Researcher: An arginine right after the first methionine stands out in this site on bacterial guanine deaminase, our target. The binder is a nanobody, and numbering is sequential along each chain.

Target: MRSDTEYLRLAVEIATESRASGNHPFGALLVGPEGDVLISSGNTYAQDRGVGHAEANVARAAAQQYDPTFLERCTMVTSVEPCCMCAGACYWAGIGTVVYGLSERRLAELTGDNPENLTLDLSCHQVFAAGRRHVAIRGPIPELEEEIVNDHKDFW

Starting nanobody: EVQLLESGGGEVQPGGSLRLSCAASGFTVSKAISSWYRQAPGKQREWVSEILGSGLINYAESVKGRFTISRDNAKNTLYLQMSSLRAEDTAVYYCAKGIQYQDPNPTRHWGQGTLVTVKP

Predicted structure:
């Protein structure tokens, strides 16, 4: 099975492709209990605007395809900490674990006042702590920060 | 309608080789996660290999080095080249479509399966 860092690098590749296609540089995966990648998505701002987050796309597709007992054993791997909207989507889908690379606070420093990503100040940790079902969280992963930040240079 | 049609299964001696094919219709293999799973009698279905829309390839540990996944985008077909086959590889092999966001029908689909028997 791949490590968290190995899956995060796949999410970063998706983020790079998302930027190249005219969307925001974000990528996410759903990883099954056997280590297979079940779902992938980049950001879809060009089509979906402000709600076209990579994590939301993955969580919606996961909920449509798998029941919550299976998803409890799955991991969402995402390049950047899910915002509160995406954390809520993961929670309602029943996804049991979230792994992220770059924190939302660090992202906010990169995006500044860009109207396409005025980030919320409500962490995924706070969202999951408010839930009645446990969601395990791993992140940020500091050794990947430069790789993730590279897609955001001169983008915002 | 999404369809996945596996072929190429059969009986083989230990150490032998087989190539499985999966003809896909109703979606584009290069835009989806395309994968192989297998199910031995009395066991749960298990993942074998996948190729992502990006072309990145992933294998289960039990088949790494012996199996090779590939696709032919012009024919919209997924392949699994199996070599150094062992008795424990005996199973029904299923082709499966995973989910990528831009898929207009974002559901997982399964083929009917093709039986591979490695004689003891």
């Amino acid at each position: 099975m791949r490590s968290d860092t190995e899956y995060l690098r796949l999410a970063v590749e998706i983020a790079t492709e998302s930027r190249a296609s005219g969307n925001h540089p974000f990528g996410a995966l759903l990883v099954g209990p056997e280590g297979d990648v079940l779902i992938s998505s980049g950001n879809t701002y060009a089509q979906d605007r402000g709600v076209g987050h990579a994590e939301a796309n993955v969580a919606r597709a996961a909920a449509q395809q798998y029941d919550p007992t299976f998803l409890e054993r799955c991991t969402m791997v995402t390049s950047v900490e899910p915002c509160c909207m995406c954390a809520g989507a993961c929670y309602w889908a029943g996804i049991g674990t979230v792994v992220y690379g770059l924190s939302e606070r660090r992202l906010a420093e990169l995006t500044g006042d860009n109207p396409e990503n005025l980030t919320l100040d409500l962490s995924c940790h706070q969202v999951f702590a408010a839930g009645r079902r446990h969601v395990a969280i791993r992140g940020p992963i500091p050794e990947l920060e430069e790789e993730i930040v590279n897609d955001h240079k001169d983008f915002w | 309608e999404v369809q996945l049609l596996e072929s190429g299964g059969g009986e083989v001696q230990p150490g032998g080789s087989l190539r499985l094919s999966c003809a896909a219709s109703g979606f584009t293999v290069s835009k989806a996660i395309s994968s192989w799973y297998r199910q031995a009698p009395g066991k749960q279905r298990e993942w074998v290999s996948e190729i992502l829309g990006s072309g990145l390839i992933n294998y289960a540990e039990s088949v790494k080095g012996r199996f090779t996944i590939s696709r032919d985008n012009a024919k919209n077909t997924l392949y699994l080249q199996m070599s150094s086959l062992r008795a424990e590889d005996t199973a029904v092999y299923y082709c499966a479509k995973g989910i990528q966001y831009q898929d207009p029908n974002p559901t997982r689909h399964w083929g009917q399966g093709t039986l591979v028997t490695v004689k003891p």

Modeller: Every structure here is predicted, and every outcome reflects a model's assessment of the interface, unconfirmed by experiment. Each trial is compared with the reference, the best design so far.

Researcher: What does Asn58Asp in the binder's CDR2 do?

Modeller: It is expected to enhance affinity and becomes the reference. Asparagine hydrogen-bonds to target Arg2, whereas aspartate rests against it and forms a salt bridge. Pairing opposite charges probably explains the gain.

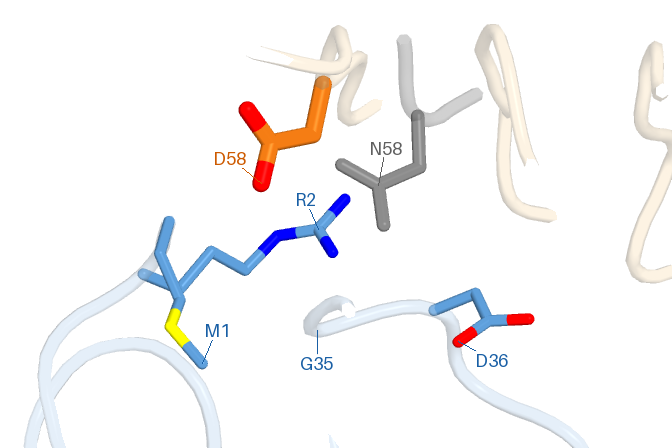
Asn58Asp near target Arg2 and Asp36, with the old side chain gray, the new one orange and target residues blue. Dashes in these pictures mark polar contacts in a single prediction; the discussion ignores those that don't recur across predictions.

Researcher: And Tyr101Val in CDR3?

Modeller: That swap greatly outperforms the reference in silico and is kept. Both residues make a backbone hydrogen bond with target Ser40 and touch Asn57, but valine lies against Ser41 where tyrosine reaches Thr44. A compact, beta-branched side chain may suit pairing with this target strand.

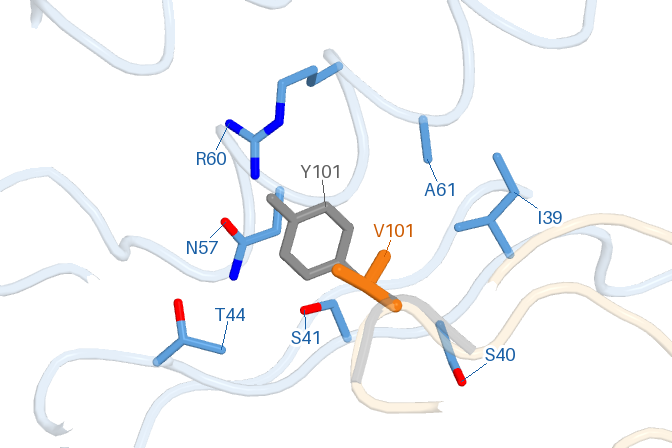
Tyr101Val beside target Ser40, Ser41, Thr44 and Asn57.

Researcher: What about Gln100Tyr, next door?

Modeller: It is predicted to be harmful, so glutamine stays. Glutamine only grazes target Ser40; tyrosine covers Ser40 and Ser41, while binder Gln102 gains contacts with target Gly42 and Asn43. These additions don't explain the loss.

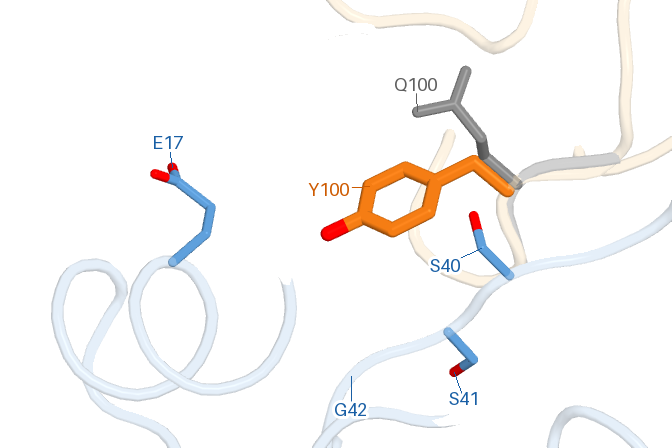
Gln100Tyr with target Ser40, Ser41 and Gly42.

Researcher: How does Val101Asn fare?

Modeller: It is expected to reduce affinity sharply and is dropped. Asparagine merely brushes target Ser40 and Ser41, losing valine's backbone bond and packing. Being polar and less inclined to form strands, it may hold the loop in place poorly.

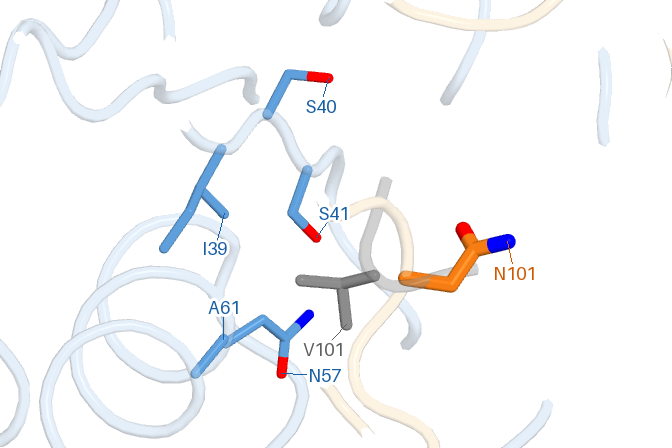
Val101Asn near target Ser40, Ser41 and Asn57.

Researcher: And Ile99His, also in CDR3?

Modeller: It underperforms badly in silico, so isoleucine remains. Histidine keeps the backbone bonds to target Leu38 and Ser40 and adds a hydrogen bond to Gln65, but contact with Ile39 disappears and the nanobody shifts. A polar bond seems a poor substitute for that hydrophobic packing.

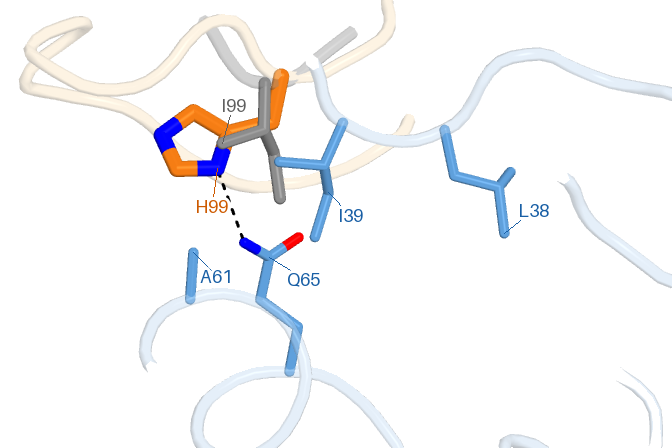
Ile99His among target Leu38, Ile39 and Gln65.

Researcher: What happens with Gln102Tyr, further along the loop?

Modeller: It is predicted to be very harmful and is set aside. Tyrosine retains glutamine's contact with target Thr44, reaches Gln47 and hydrogen-bonds to Asp48. However, binder Trp47 loses its backbone bond to target Glu34, and binder Leu56 leaves target Leu10. Accommodating the ring may cost contacts elsewhere.

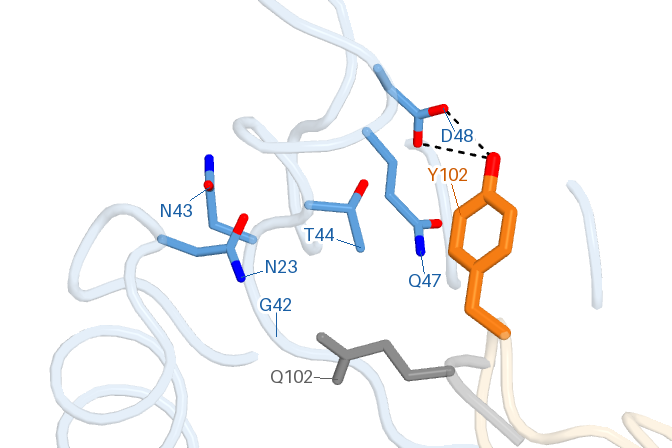
Gln102Tyr with target Thr44, Gln47 and Asp48.

Researcher: What about Asp58Gln/Gly98Trp, spanning CDR2 and CDR3?

Modeller: The pair is expected to reduce affinity and isn't kept. Glutamine trades the salt bridge with target Arg2 for contacts with Glu6 and Arg9. Where glycine skims target Leu38, tryptophan meets a largely hydrophobic patch including Leu10, Ile14 and Val37. The nanobody sits differently, and neither swap can be blamed alone.

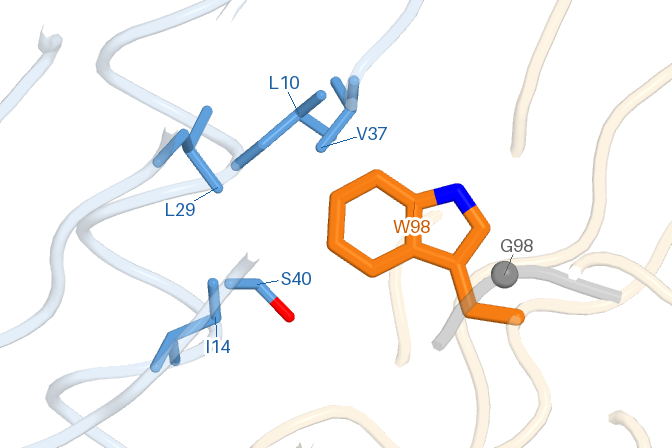
Gly98Trp near target Leu10, Ile14 and Val37, with the old binder laid onto the new pose.

Researcher: And Ile33Val/Glu50Tyr, in CDR1 and CDR2?

Modeller: This trial falls far short in silico, leaving the reference unchanged. The variant cannot be placed reliably, so its contacts are unknown. In the reference, binder Ile33 lightly touches target Val37 and Ser40, while binder Glu50 forms a salt bridge with target Arg2 and bonds to Val37's backbone. Losing that acid could matter, but the swaps aren't separated.

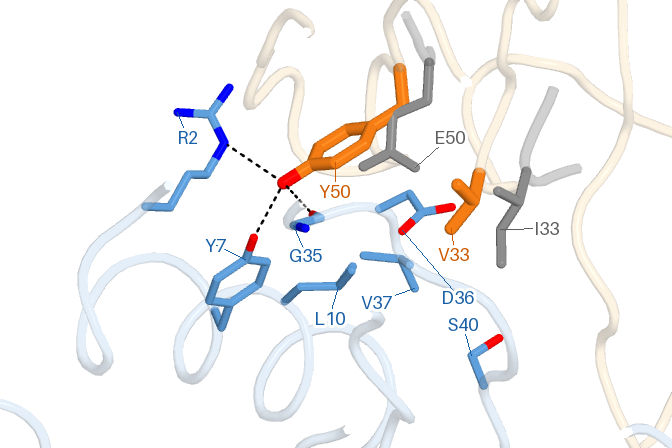
Ile33Val/Glu50Tyr with target Arg2, Asp36, Val37 and Ser40.

Researcher: What does Gln100Ile do in CDR3?

Modeller: It is predicted to be helpful and carries forward. Either residue hardly reaches target Ser40, though neighbouring binder Gln102 moves from target Thr44 to Ser41. The contacts leave the gain unexplained; isoleucine might favor an extended backbone.

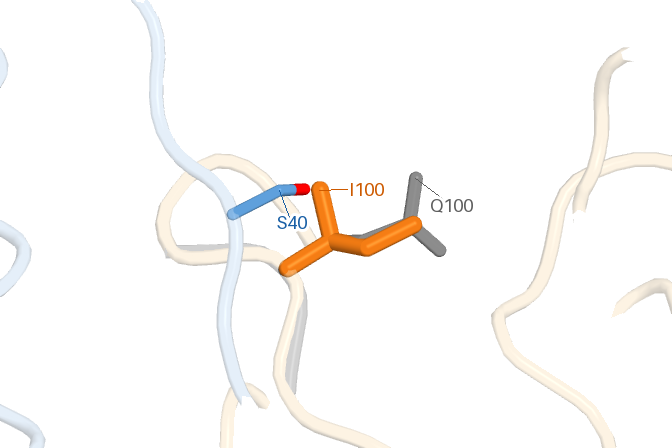
Gln100Ile beside target Ser40.

Researcher: And Ser34Met in CDR1?

Modeller: It is predicted to be harmless but no improvement, so serine stays. Neither residue holds a lasting contact with the target. Binder Ile33 loses touch with target Ile39 at no apparent cost.

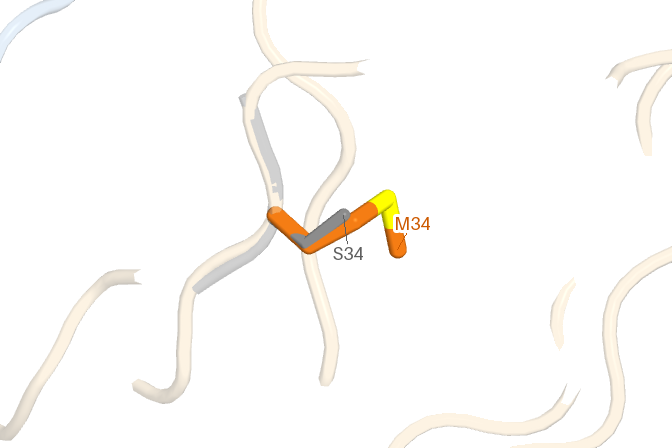
Ser34Met, with no target residue close enough to draw.

Researcher: How about Leu56Ser/Asn105Asp, in CDR2 and CDR3?

Modeller: Together they outperform the reference in silico, and both are kept. Serine exchanges leucine's packing against target Leu10 for a hydrogen bond to Arg2, and binder Asp58 gains a bond to that arginine's backbone. Position 105 has no stable target contact either way. The polar network is a plausible cause, although neither swap is tested alone.

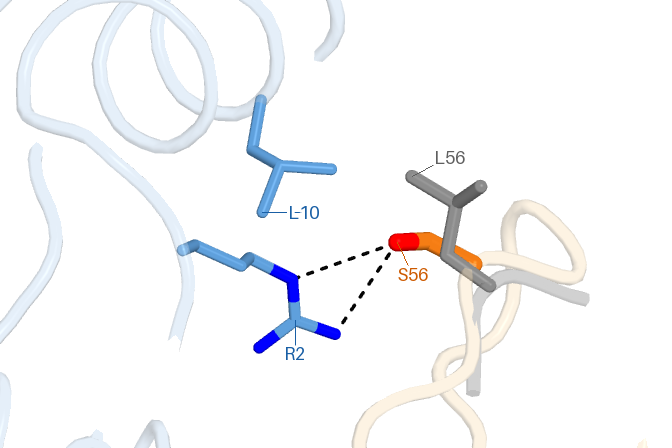
Leu56Ser with target Arg2 and Leu10.

Researcher: What about Ile33Leu in CDR1?

Modeller: Predicted affinity is essentially unchanged, and isoleucine remains. Both side chains lie against target Val37 and Ile39, suggesting that this hydrophobic surface accepts either shape.

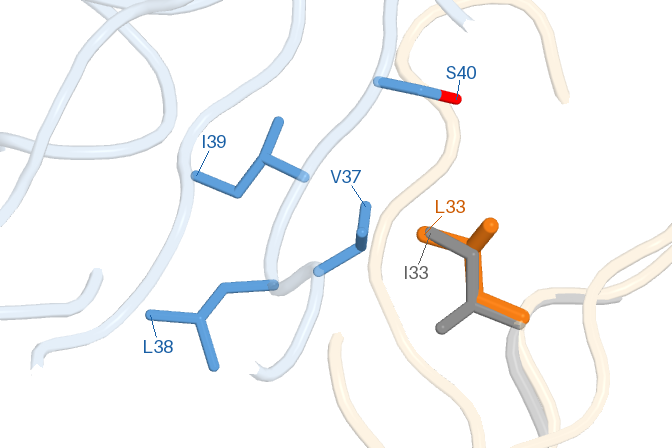
Ile33Leu beside target Val37 and Ile39.

Researcher: And Ile33Trp/Ile99Asn, in CDR1 and CDR3?

Modeller: A large drop in affinity is expected, and the pair is discarded. No dependable binding arrangement emerges. Both isoleucines touch target Ile39 in the reference, so extra bulk at one position, polarity at the other, or both could disrupt that packing.

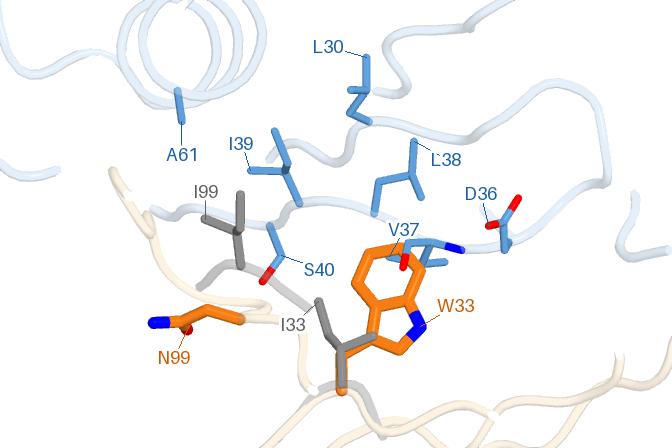
Ile33Trp/Ile99Asn laid onto the earlier design's pose, near target Val37, Leu38 and Ile39.

Researcher: How does Gln102Tyr fare on the current reference?

Modeller: It underperforms in silico again, less severely, and is rejected. Glutamine touches target Ser41, and tyrosine adds Gly42. These contacts don't account for the penalty, but the ring is disfavored in both backgrounds.

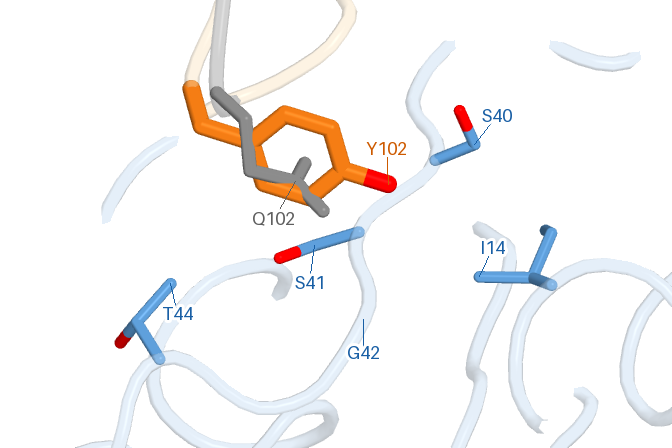
Gln102Tyr near target Ser41 and Gly42.

Researcher: And Gln102Gly?

Modeller: That swap is predicted to be neutral, so the reference stands. Glycine gives up the contact with target Ser41, implying that the glutamine side chain contributes little.

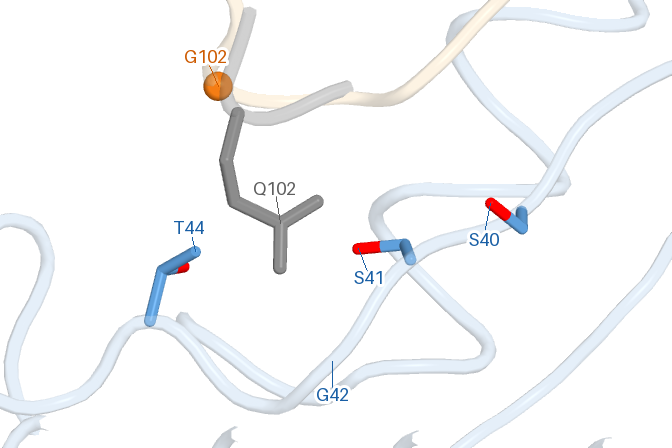
Gln102Gly with target Ser41, Gly42 and Thr44.

Researcher: What about Ser54His/Val101Tyr, in CDR2 and CDR3?

Modeller: The combination is predicted to be strongly harmful and isn't adopted. Serine scarcely meets target Leu10 and Glu13, while histidine contacts both and hydrogen-bonds to Glu13. Tyrosine keeps valine's contacts and adds target Thr44 and a bond to Arg60, so the contacts offer no explanation. Valine's earlier advantage makes tyrosine the likelier cause, but histidine's own effect is unknown.

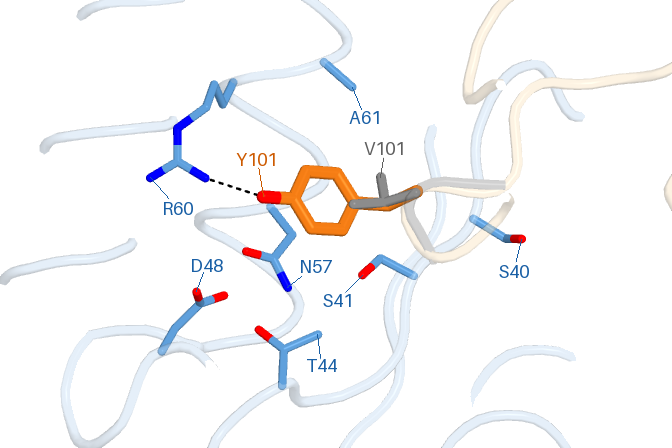
Val101Tyr among target Ser41, Thr44, Asn57 and Arg60.

Researcher: And Leu52Gly in CDR2?

Modeller: It is expected to reduce affinity greatly, so leucine stays. Leucine nestles against target Leu10 and Val37, whereas glycine makes no persistent contact. Binder Ser56 also loses its bond to target Arg2, and binder Ile33 its contact with target Ile39. Leucine probably both covers a hydrophobic patch and steadies its neighbours.

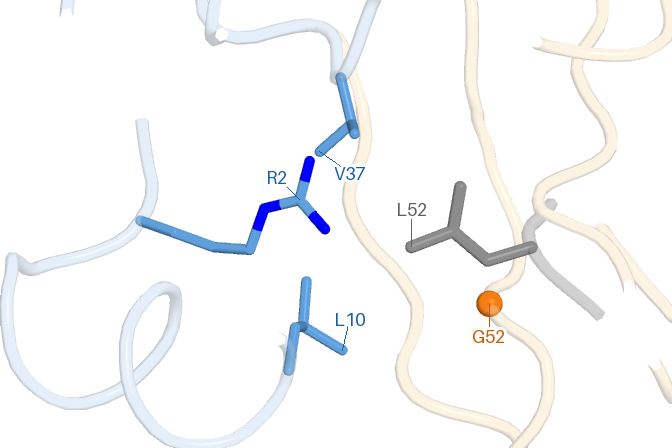
Leu52Gly near target Arg2, Leu10 and Val37.

Researcher: Which design comes out best overall?

Modeller: The one carrying Leu56Ser/Asn58Asp/Gln100Ile/Tyr101Val/Asn105Asp. It far outperforms the start in silico, and its interface is predicted with confidence.

Final nanobody: EVQLLESGGGEVQPGGSLRLSCAASGFTVSKAISSWYRQAPGKQREWVSEILGSGSIDYAESVKGRFTISRDNAKNTLYLQMSSLRAEDTAVYYCAKGIIVQDPDPTRHWGQGTLVTVKP

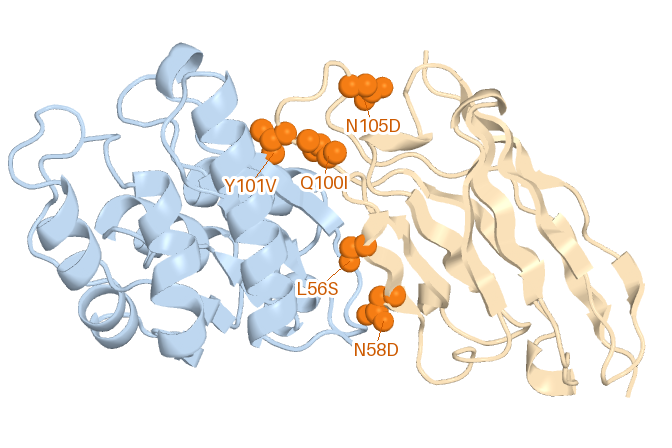
The whole final complex, with the target pale blue, the binder pale orange and side chains that differ from the start as orange spheres.

Researcher: So what does this target want from a binder?

Modeller: The predictions favor a CDR3 that pairs, backbone to backbone, with the target strand at Leu38 and Ser40. Beta-branched hydrophobic side chains suit that stretch: binder Ile99 over target Ile39, a compact Val101, and isoleucine between them.

In CDR2, they favor binder Leu52 covering target Leu10 and Val37, with acidic or small polar partners for target Arg2, supplied by binder Glu50, Asp58 and Ser56. Binder position 33 accepts isoleucine or leucine. Framework Tyr37 and Trp47 contact target Asp36, though neither is varied, and binder positions 34 and 102 tolerate methionine and glycine respectively.

They disfavor tyrosine at binder positions 100 to 102, histidine at 99, asparagine at 101 and removal of the side chain at 52. Extra contacts alone are a poor guide, since several variants gain them and still lose predicted affinity.